The target is an acyl carrier protein from Bacteroidales.

Target sequence: MTNIEKYNQIFAETLNLGLDEVKDAKFKETPLWDSVGHMTLVAALEDAFDVLLEAEDLMAIRSYQGGIDILSKNYEIEF

Starting antibody Fv, numbered sequentially along each chain (H: heavy, L: light; target residues have no prefix): VH: QVQLQQSGPDVVRPGVSVKISCKGSGYTYTIKSMHWVKQSHAKSLEWIGVIDIEDGKTKYNQKFKGKAAITVDKSSSTAYLELARLTSEDSAIYYCASFFLFSAMGYWGQGTSVTVSS VL: DIVLTQSPATLSVTPGDSVSLSCRASQTIYALLHWYQQKSHESPRLLIKYAFISISGIPSRFSGSGSGTDFTLSINSVETEDFGMYFCQQRFSLPLTFGAGTKLELK

Computed backbone of the complex, before any changes:
């Protein structure tokens, strides 16, 4: 799977979204993206991309695009 | 299956140095970082520091600056912990561990006992 | 440094009992806390990451809860293989720190 396909699948599965809905996901606006959903999402991203997010980065992921930006900018993941 | 294999126990006199090795094996992926942890009988686990295997950059617990030096041989996936000017307070079990592998399970070496004997 | 205080220091139980181990942080660490088991003469083993997330290969009788400053590791129906030390560890900030541990032992 490509990196963007892995990313989309994780968002869809963790947040119970269709793949066509993931791009609009936002923390505390998307129903399952609450505090528990957030930690589950971040743990799944760390597992899939073999990264250990700094606490600041972990807390700064608040949208679909925000996660892509942080993973690409700070962790060298190419989408 | 990932394994972290550490060098054997050391019994040394005060004032010398010791160098402990930790080698990753048994898998096809690359370990990205290696942590070192001290466990003394009188204390819980203490984090010493971490090294990035790729670029060799380190971060240390301030308590261990000047005592510990962490290095790596990238080609063999082997990390090293050197402890300088040993005293009886350095007698402990030293572990290497990779937290990065916890997308993959978390791996700890078997531990290396260092005994400083006068 | 963030101090983690574990209680009780020792917990004596009979196999089949259900138990809870406490870890309290000196400041909020959100859910950035891990639990480890260390049996006699063994290396630590990760049980729970991020306060509540299960690790593959760990028996389902182990579970975690909590956030902020108060965290709990629960063991439903303790088995004889569960005796040993249990440590919490925070990764909110460097240096990484561990609690002093709770010893789980046969009554």
């Amino acid at each position: 799977m490509t990196n963007i396909e892995k990313y989309n699948q994780i968002f869809a599965e963790t947040l119970n979204l269709g793949l066509d809905e993931v791009k609009d996901a936002k923390f505390k606006e998307t129903p399952l993206w609450d505090s528990v959903g957030h930690m589950t999402l971040v743990a799944a991203l760390e597992d899939a991309f073999d990264v250990l997010l700094e606490a600041e980065d972990l807390m700064a992921i608040r949208s679909y695009q925000g996660g892509i930006d942080i993973l690409s900018k700070n962790y060298e993941i190419e989408f | 299956q990932v394994q972290l294999q550490q060098s054997g126990p050391d019994v040394v006199r005060p004032g010398v140095s010791v160098k402990i090795s930790c080698k990753g094996s048994g898998y096809t992926y690359t370990i990205k970082s290696m942590h070192w942890v001290k466990q003394s009988h009188a204390k819980s686990l203490e984090w010493i520091g971490v090294i990035d295997i790729e670029d060799g950059k380190t971060k240390y617990n301030q308590k261990f600056k000047g005592k510990a030096a962490i290095t790596v041989d990238k080609s063999s996936s082997t990390a090293y912990l050197e402890l300088a000017r040993l005293t009886s307070e350095d007698s402990a079990i030293y572990y290497c561990a990779s937290f990065f592998l916890f997308s993959a399970m978390g791996y700890w070496g078997q531990g290396t006992s260092v005994t400083v004997s006068s | 440094d963030i101090v983690l205080t574990q209680s009780p220091a020792t917990l004596s139980v009979t196999p089949g009992d259900s138990v809870s181990l406490s870890c309290r942080a000196s400041q909020t660490i959100y859910a950035l806390l891990h639990w480890y088991q260390q049996k006699s003469h063994e290396s630590p083993r990760l049980l729970i990451k991020y306060a509540f997330i299960s690790i593959s290969g760990i028996p389902s009788r182990f579970s975690g809860s909590g956030s902020g400053t108060d965290f709990t590791l629960s063991i439903n129906s303790v088995e004889t293989e569960d005796f040993g030390m249990y440590f919490c560890q925070q990764r909110f900030s460097l240096p990484l720190t561990f609690g002093a541990g709770t010893k789980l032992e046969l009554k």

All structures and binding outcomes here are computed predictions, and none has been tested by experiment.

The first mutant is L:Y50N, in CDR-L2, where the tyrosine packs against M39, A43, E46 and L58 and donates a hydrogen bond to E46. With this substitution, the binder is predicted to bind far worse than the starting design, which remains the reference (the best design so far). No reliable pose emerges. Asparagine can form hydrogen bonds, but probably lacks the reach and flat surface to span this helical patch.

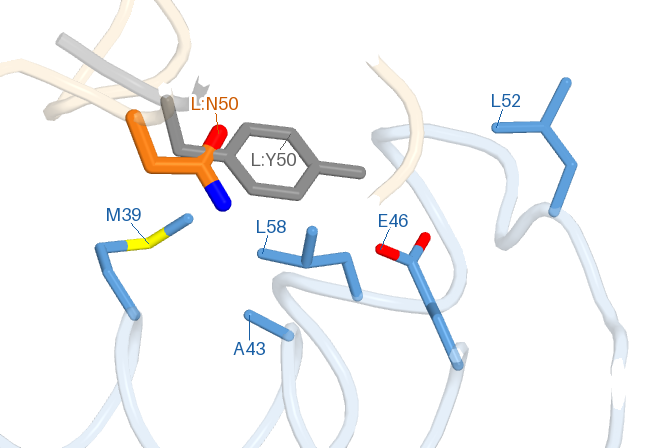
L:Y50N beside M39, A43, E46 and L58, with the old side chain gray, the new one orange and target residues blue. Each close-up shows one of several predicted models, with close polar atoms joined by dashes; the text follows the consensus of the predictions, so the two can differ.

L:Y50T puts threonine in place of the same ring and its bond to E46. The computed effect is a large loss of affinity, so the reference stands. Again the complex cannot be modelled with confidence. Threonine retains a hydroxyl, but likely holds it too near the backbone to stand in for tyrosine's.

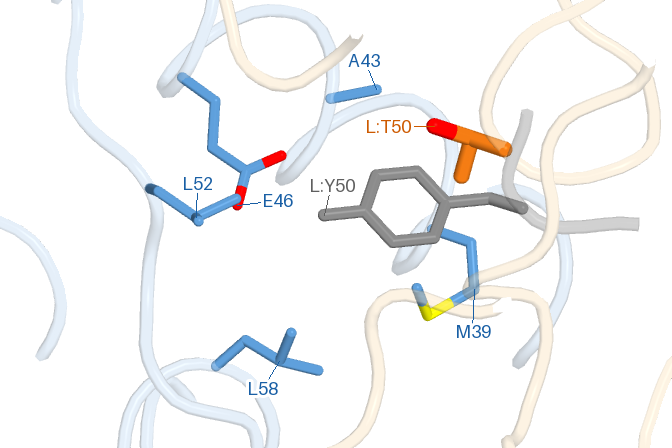
L:Y50T with M39, A43, E46 and L58.

H:L101K changes a CDR-H3 leucine that has no consistent contact with the target. For predicted binding, it is beneficial, and the mutant becomes the reference. The lysine only grazes D47 and D50, with no salt bridge. A positive charge near two carboxylates may help even without close pairing.

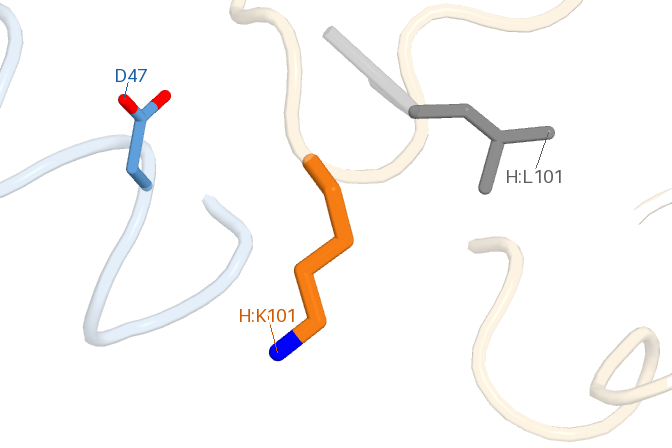
H:L101K with D47.

H:K101R exchanges that lysine, lightly touching D47 and D50, for arginine. The substitution is expected to leave the binder less able to bind, and lysine stays. Arginine brushes the same two aspartates, so the contacts do not explain the difference. Charge alone is evidently not the whole story here.

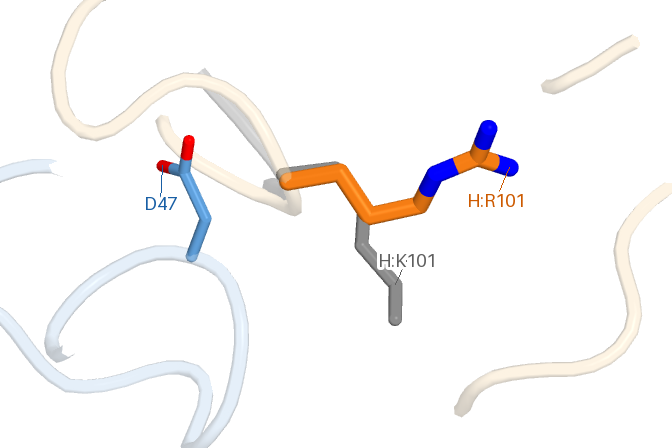
H:K101R with D47.

H:K32H/H:F100E/L:Y50M alters three loops. In the reference, H:K32 rests against D50, H:F100 skims it, and L:Y50 covers M39, A43 and E46 while hydrogen bonding to E46. If all three are changed, the model says, binding will be much weaker, and none is kept. There is no trustworthy pose to inspect. Losing the tyrosine could be enough, though removing a positive charge and adding a negative one near D50 may also hurt.

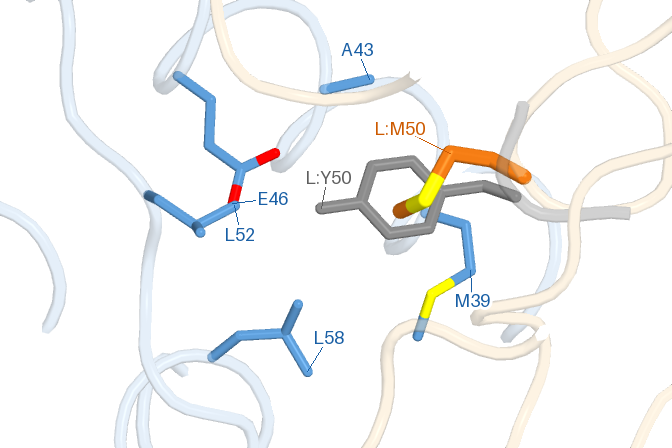
L:Y50M with M39, A43, E46 and L58.

H:F99R replaces a CDR-H3 phenylalanine that packs on L52, in a target loop. It is predicted to reduce affinity and is dropped. Arginine still lies against L52 but gains no salt bridge. A leucine is presumably better matched by a nonpolar ring than by a charged side chain, however acidic the wider surface.

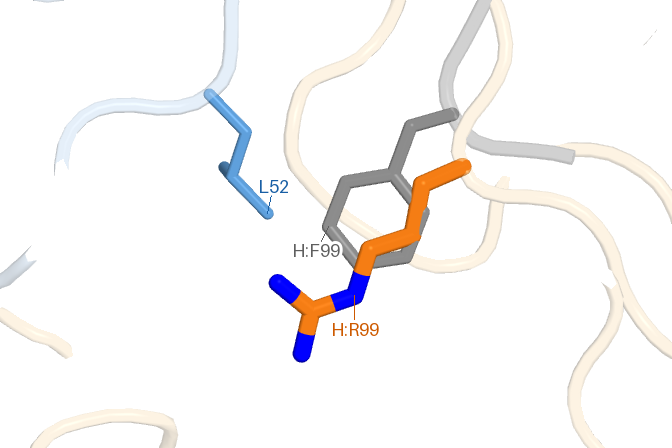
H:F99R with L52.

L:Y50D returns to the tyrosine over M39, A43 and E46. In the model it is strongly detrimental, leaving the reference unchanged. Aspartate keeps only the packing on M39 and brings a negative charge close to E46. That glutamate loses its hydrogen bond from H:S103 and pairs with L:K49, while L:I53 settles against A43. Repulsion probably adds to the problem shared by every replacement at this position, the missing aromatic ring.

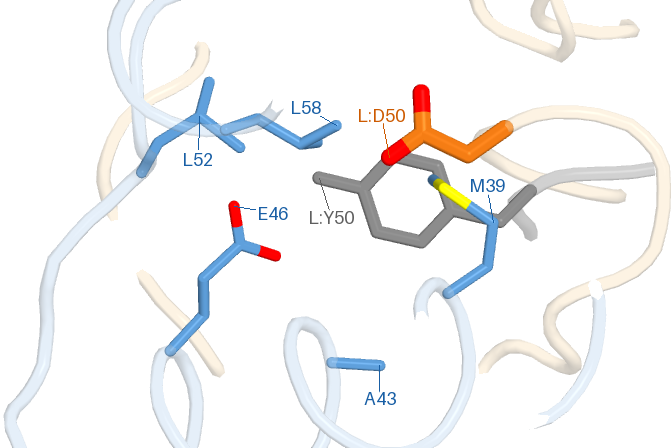
L:Y50D with M39, A43, E46 and L58.

L:F52M changes another CDR-L2 aromatic, which sits on the helical residues V36 and M39. This mutant is computed to be far less able to bind and is set aside. Methionine touches both residues too, so the contacts give no clear cause. A flexible chain may cover them less well than a rigid ring.

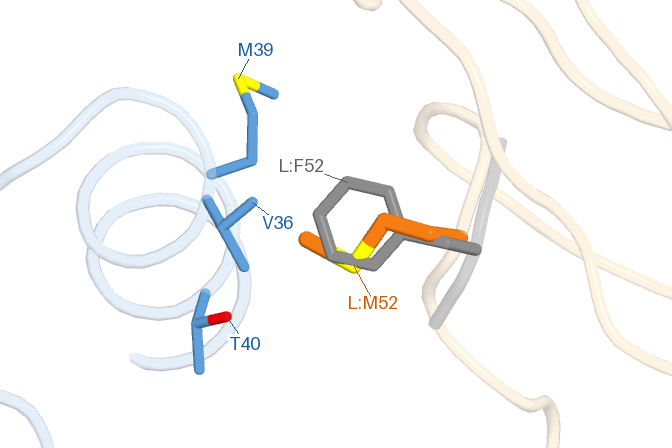
L:F52M with V36, M39 and T40.

L:F52L tries a branched side chain on the same V36 and M39 patch. With leucine here, the binder is expected to bind much worse, and phenylalanine is retained. Leucine hardly reaches V36 and loses M39, on which L:I53 now packs. Together, the two mutants suggest that the site needs the size and shape of the ring as well as its hydrophobicity.

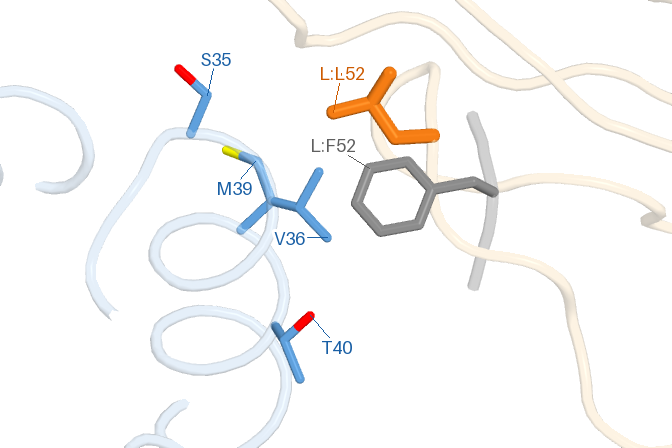
L:F52L with S35, V36, M39 and T40.

H:F99Q/L:A31G/L:L32G replaces three nonpolar residues: H:F99 on L52, and the CDR-L1 pair L:A31 on M39 and L:L32 on M39 and A55. The combination sharply lowers predicted affinity and is not carried forward. It yields no dependable pose. Lost packing is a plausible cause, and adjacent glycines may loosen CDR-L1, but the individual effects cannot be separated.

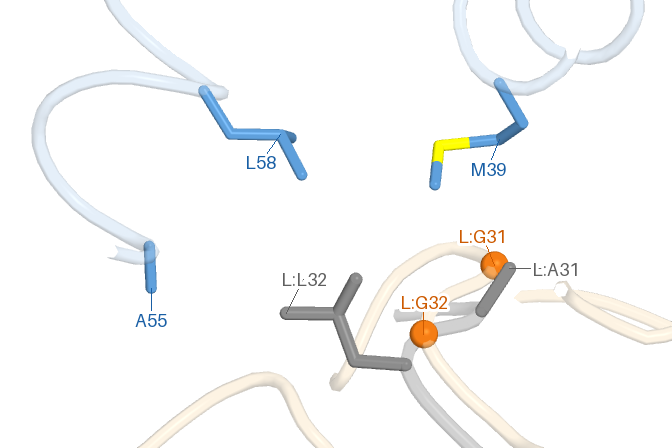
L:A31G/L:L32G with M39, A55 and L58.

In H:S103Q/L:L32I/L:I53V, the original serine packs against and hydrogen bonds to E46, the leucine meets M39 and A55, and the isoleucine just brushes M39, T40 and A43. For modelled binding, the set is highly detrimental, and the reference holds. H:Q103 packs on E46 and L52 without the hydrogen bond, L:I32 on A55 and L58, and L:V53 on A43. Glutamine may fit poorly beside E46, but no substitution can be singled out.

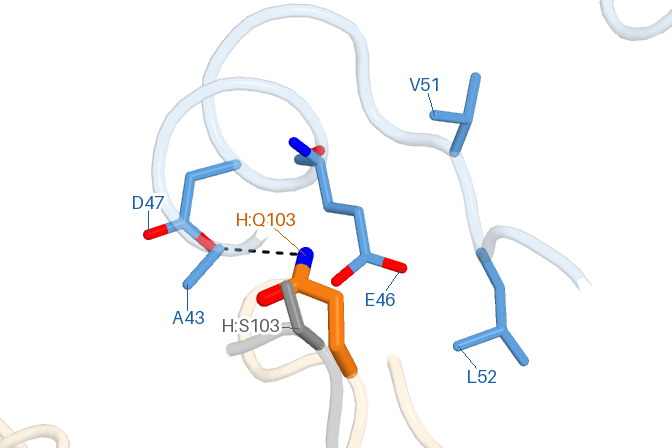
H:S103Q with E46, D47 and L52.

H:F102Y adds a hydroxyl to a CDR-H3 ring that makes only glancing contact with D47. The mutant is predicted to be about as able to bind as the reference, and is not adopted. Tyrosine's contact with D47 is equally faint, so the hydroxyl seems to find no useful partner.

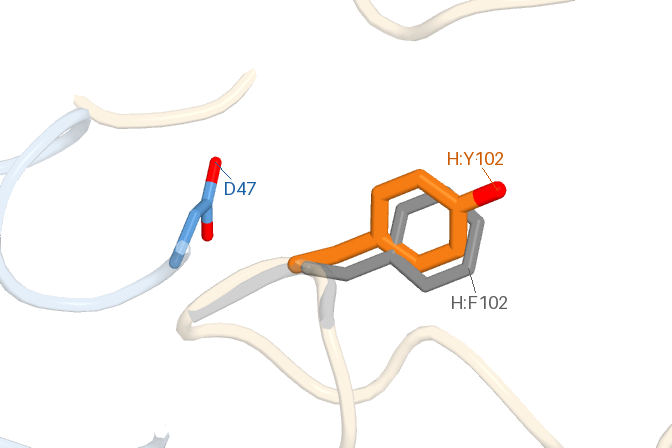
H:F102Y with D47.

H:S103D/L:R91N/L:F92Y involves both CDR3 loops. H:S103 hydrogen bonds to E46, L:R91 packs on L52 and bonds to the backbone of L53, and L:F92 rests on A55. If these substitutions are made, computed binding is far worse, so all are discarded. The model finds no convincing pose. Aspartate could repel E46, and asparagine may be too short to reach the L53 backbone, though neither idea is tested alone.

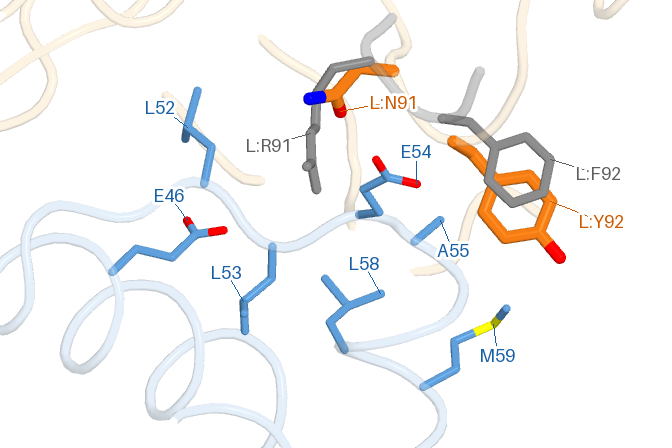
L:R91N/L:F92Y with E46, L52, L53 and A55.

H:F102H/H:A104L/L:L32I changes the phenylalanine grazing D47, a CDR-H3 alanine with no stable target contact, and the leucine on M39 and A55. The combination is predicted to enhance affinity and becomes the reference. H:H102 still only skims D47, H:L104 now packs on L52, and L:I32 lies on A55 and L58. H:K101 gains packing and a backbone hydrogen bond with D50, while the bond from H:S103 to E46 and the packing of L:A31 on M39 disappear. Extra cover for L52 is an attractive explanation, but the credit belongs to the set. L:L32I also appeared in a much poorer mutant, so its own effect is unknown.

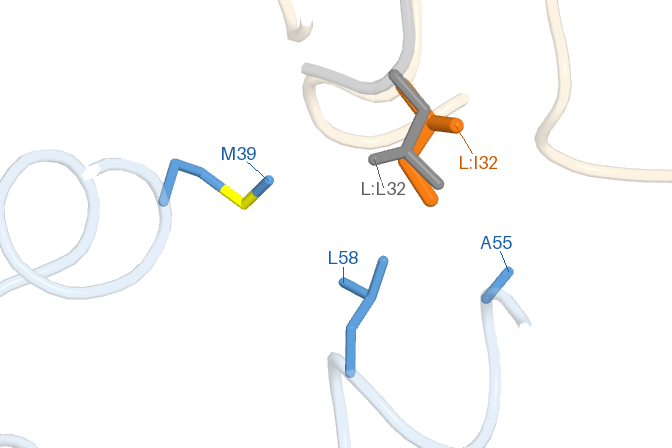
L:L32I with M39, A55 and L58.

L:A31M lengthens an alanine that now scarcely touches M39. For predicted binding, the substitution is beneficial, and it is kept. Methionine packs on S35 and M39, probably filling space that alanine leaves open. The improvement comes despite the loss of the backbone hydrogen bond between H:K101 and D50.

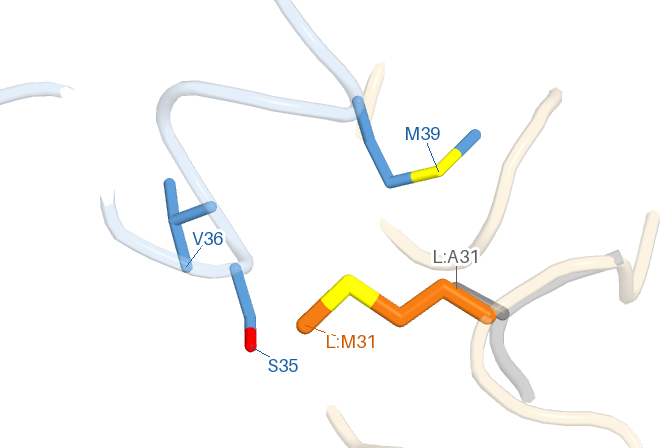
L:A31M with S35, V36 and M39.

The best design is therefore H:L101K/H:F102H/H:A104L/L:A31M/L:L32I. It has a confidently modelled interface and is predicted to bind far better than the starting design.

Final sequence: VH: QVQLQQSGPDVVRPGVSVKISCKGSGYTYTIKSMHWVKQSHAKSLEWIGVIDIEDGKTKYNQKFKGKAAITVDKSSSTAYLELARLTSEDSAIYYCASFFKHSLMGYWGQGTSVTVSS VL: DIVLTQSPATLSVTPGDSVSLSCRASQTIYMILHWYQQKSHESPRLLIKYAFISISGIPSRFSGSGSGTDFTLSINSVETEDFGMYFCQQRFSLPLTFGAGTKLELK

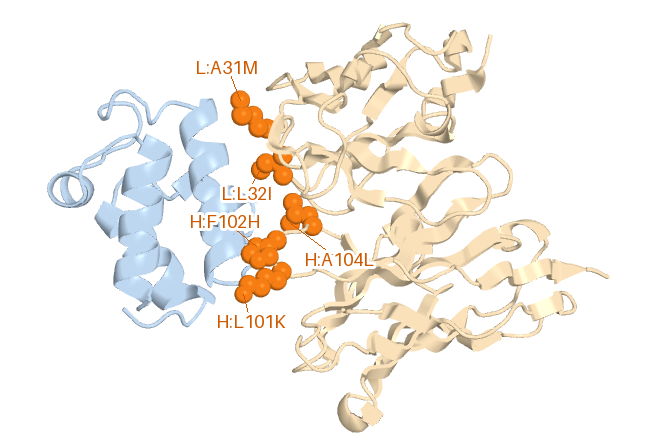
The whole final complex, with the target pale blue, the binder pale orange and side chains that differ from the start shown as orange spheres.

The predictions favor a binder that covers the target's helical, largely nonpolar surface with two CDR-L2 aromatics: tyrosine at L:50, spanning M39, A43 and L58 and bonding to E46, and phenylalanine at L:52, on V36 and M39. Methionine at L:31 extends this cover to S35. In the final model, L:I32 meets A55 and L58, and L:Y30 and L:F92 meet M59, though their separate contributions are untested. The target's L52 appears to prefer nonpolar company, supplied by H:F99 and H:L104, with L:R91 alongside bonding to the L53 backbone.

Around D47 and D50, the predictions favor lysine at H:101 over either leucine or arginine. The final model also has a salt bridge from L:K49 to D47, and hydrogen bonds from H:H102 and H:K32 to the backbones of D47 and D50, respectively. The changes to avoid, on this computed evidence, are removing either CDR-L2 ring, putting arginine at H:99 and, less certainly, stripping CDR-L1 down to glycines or placing acidic side chains near E46 and D50.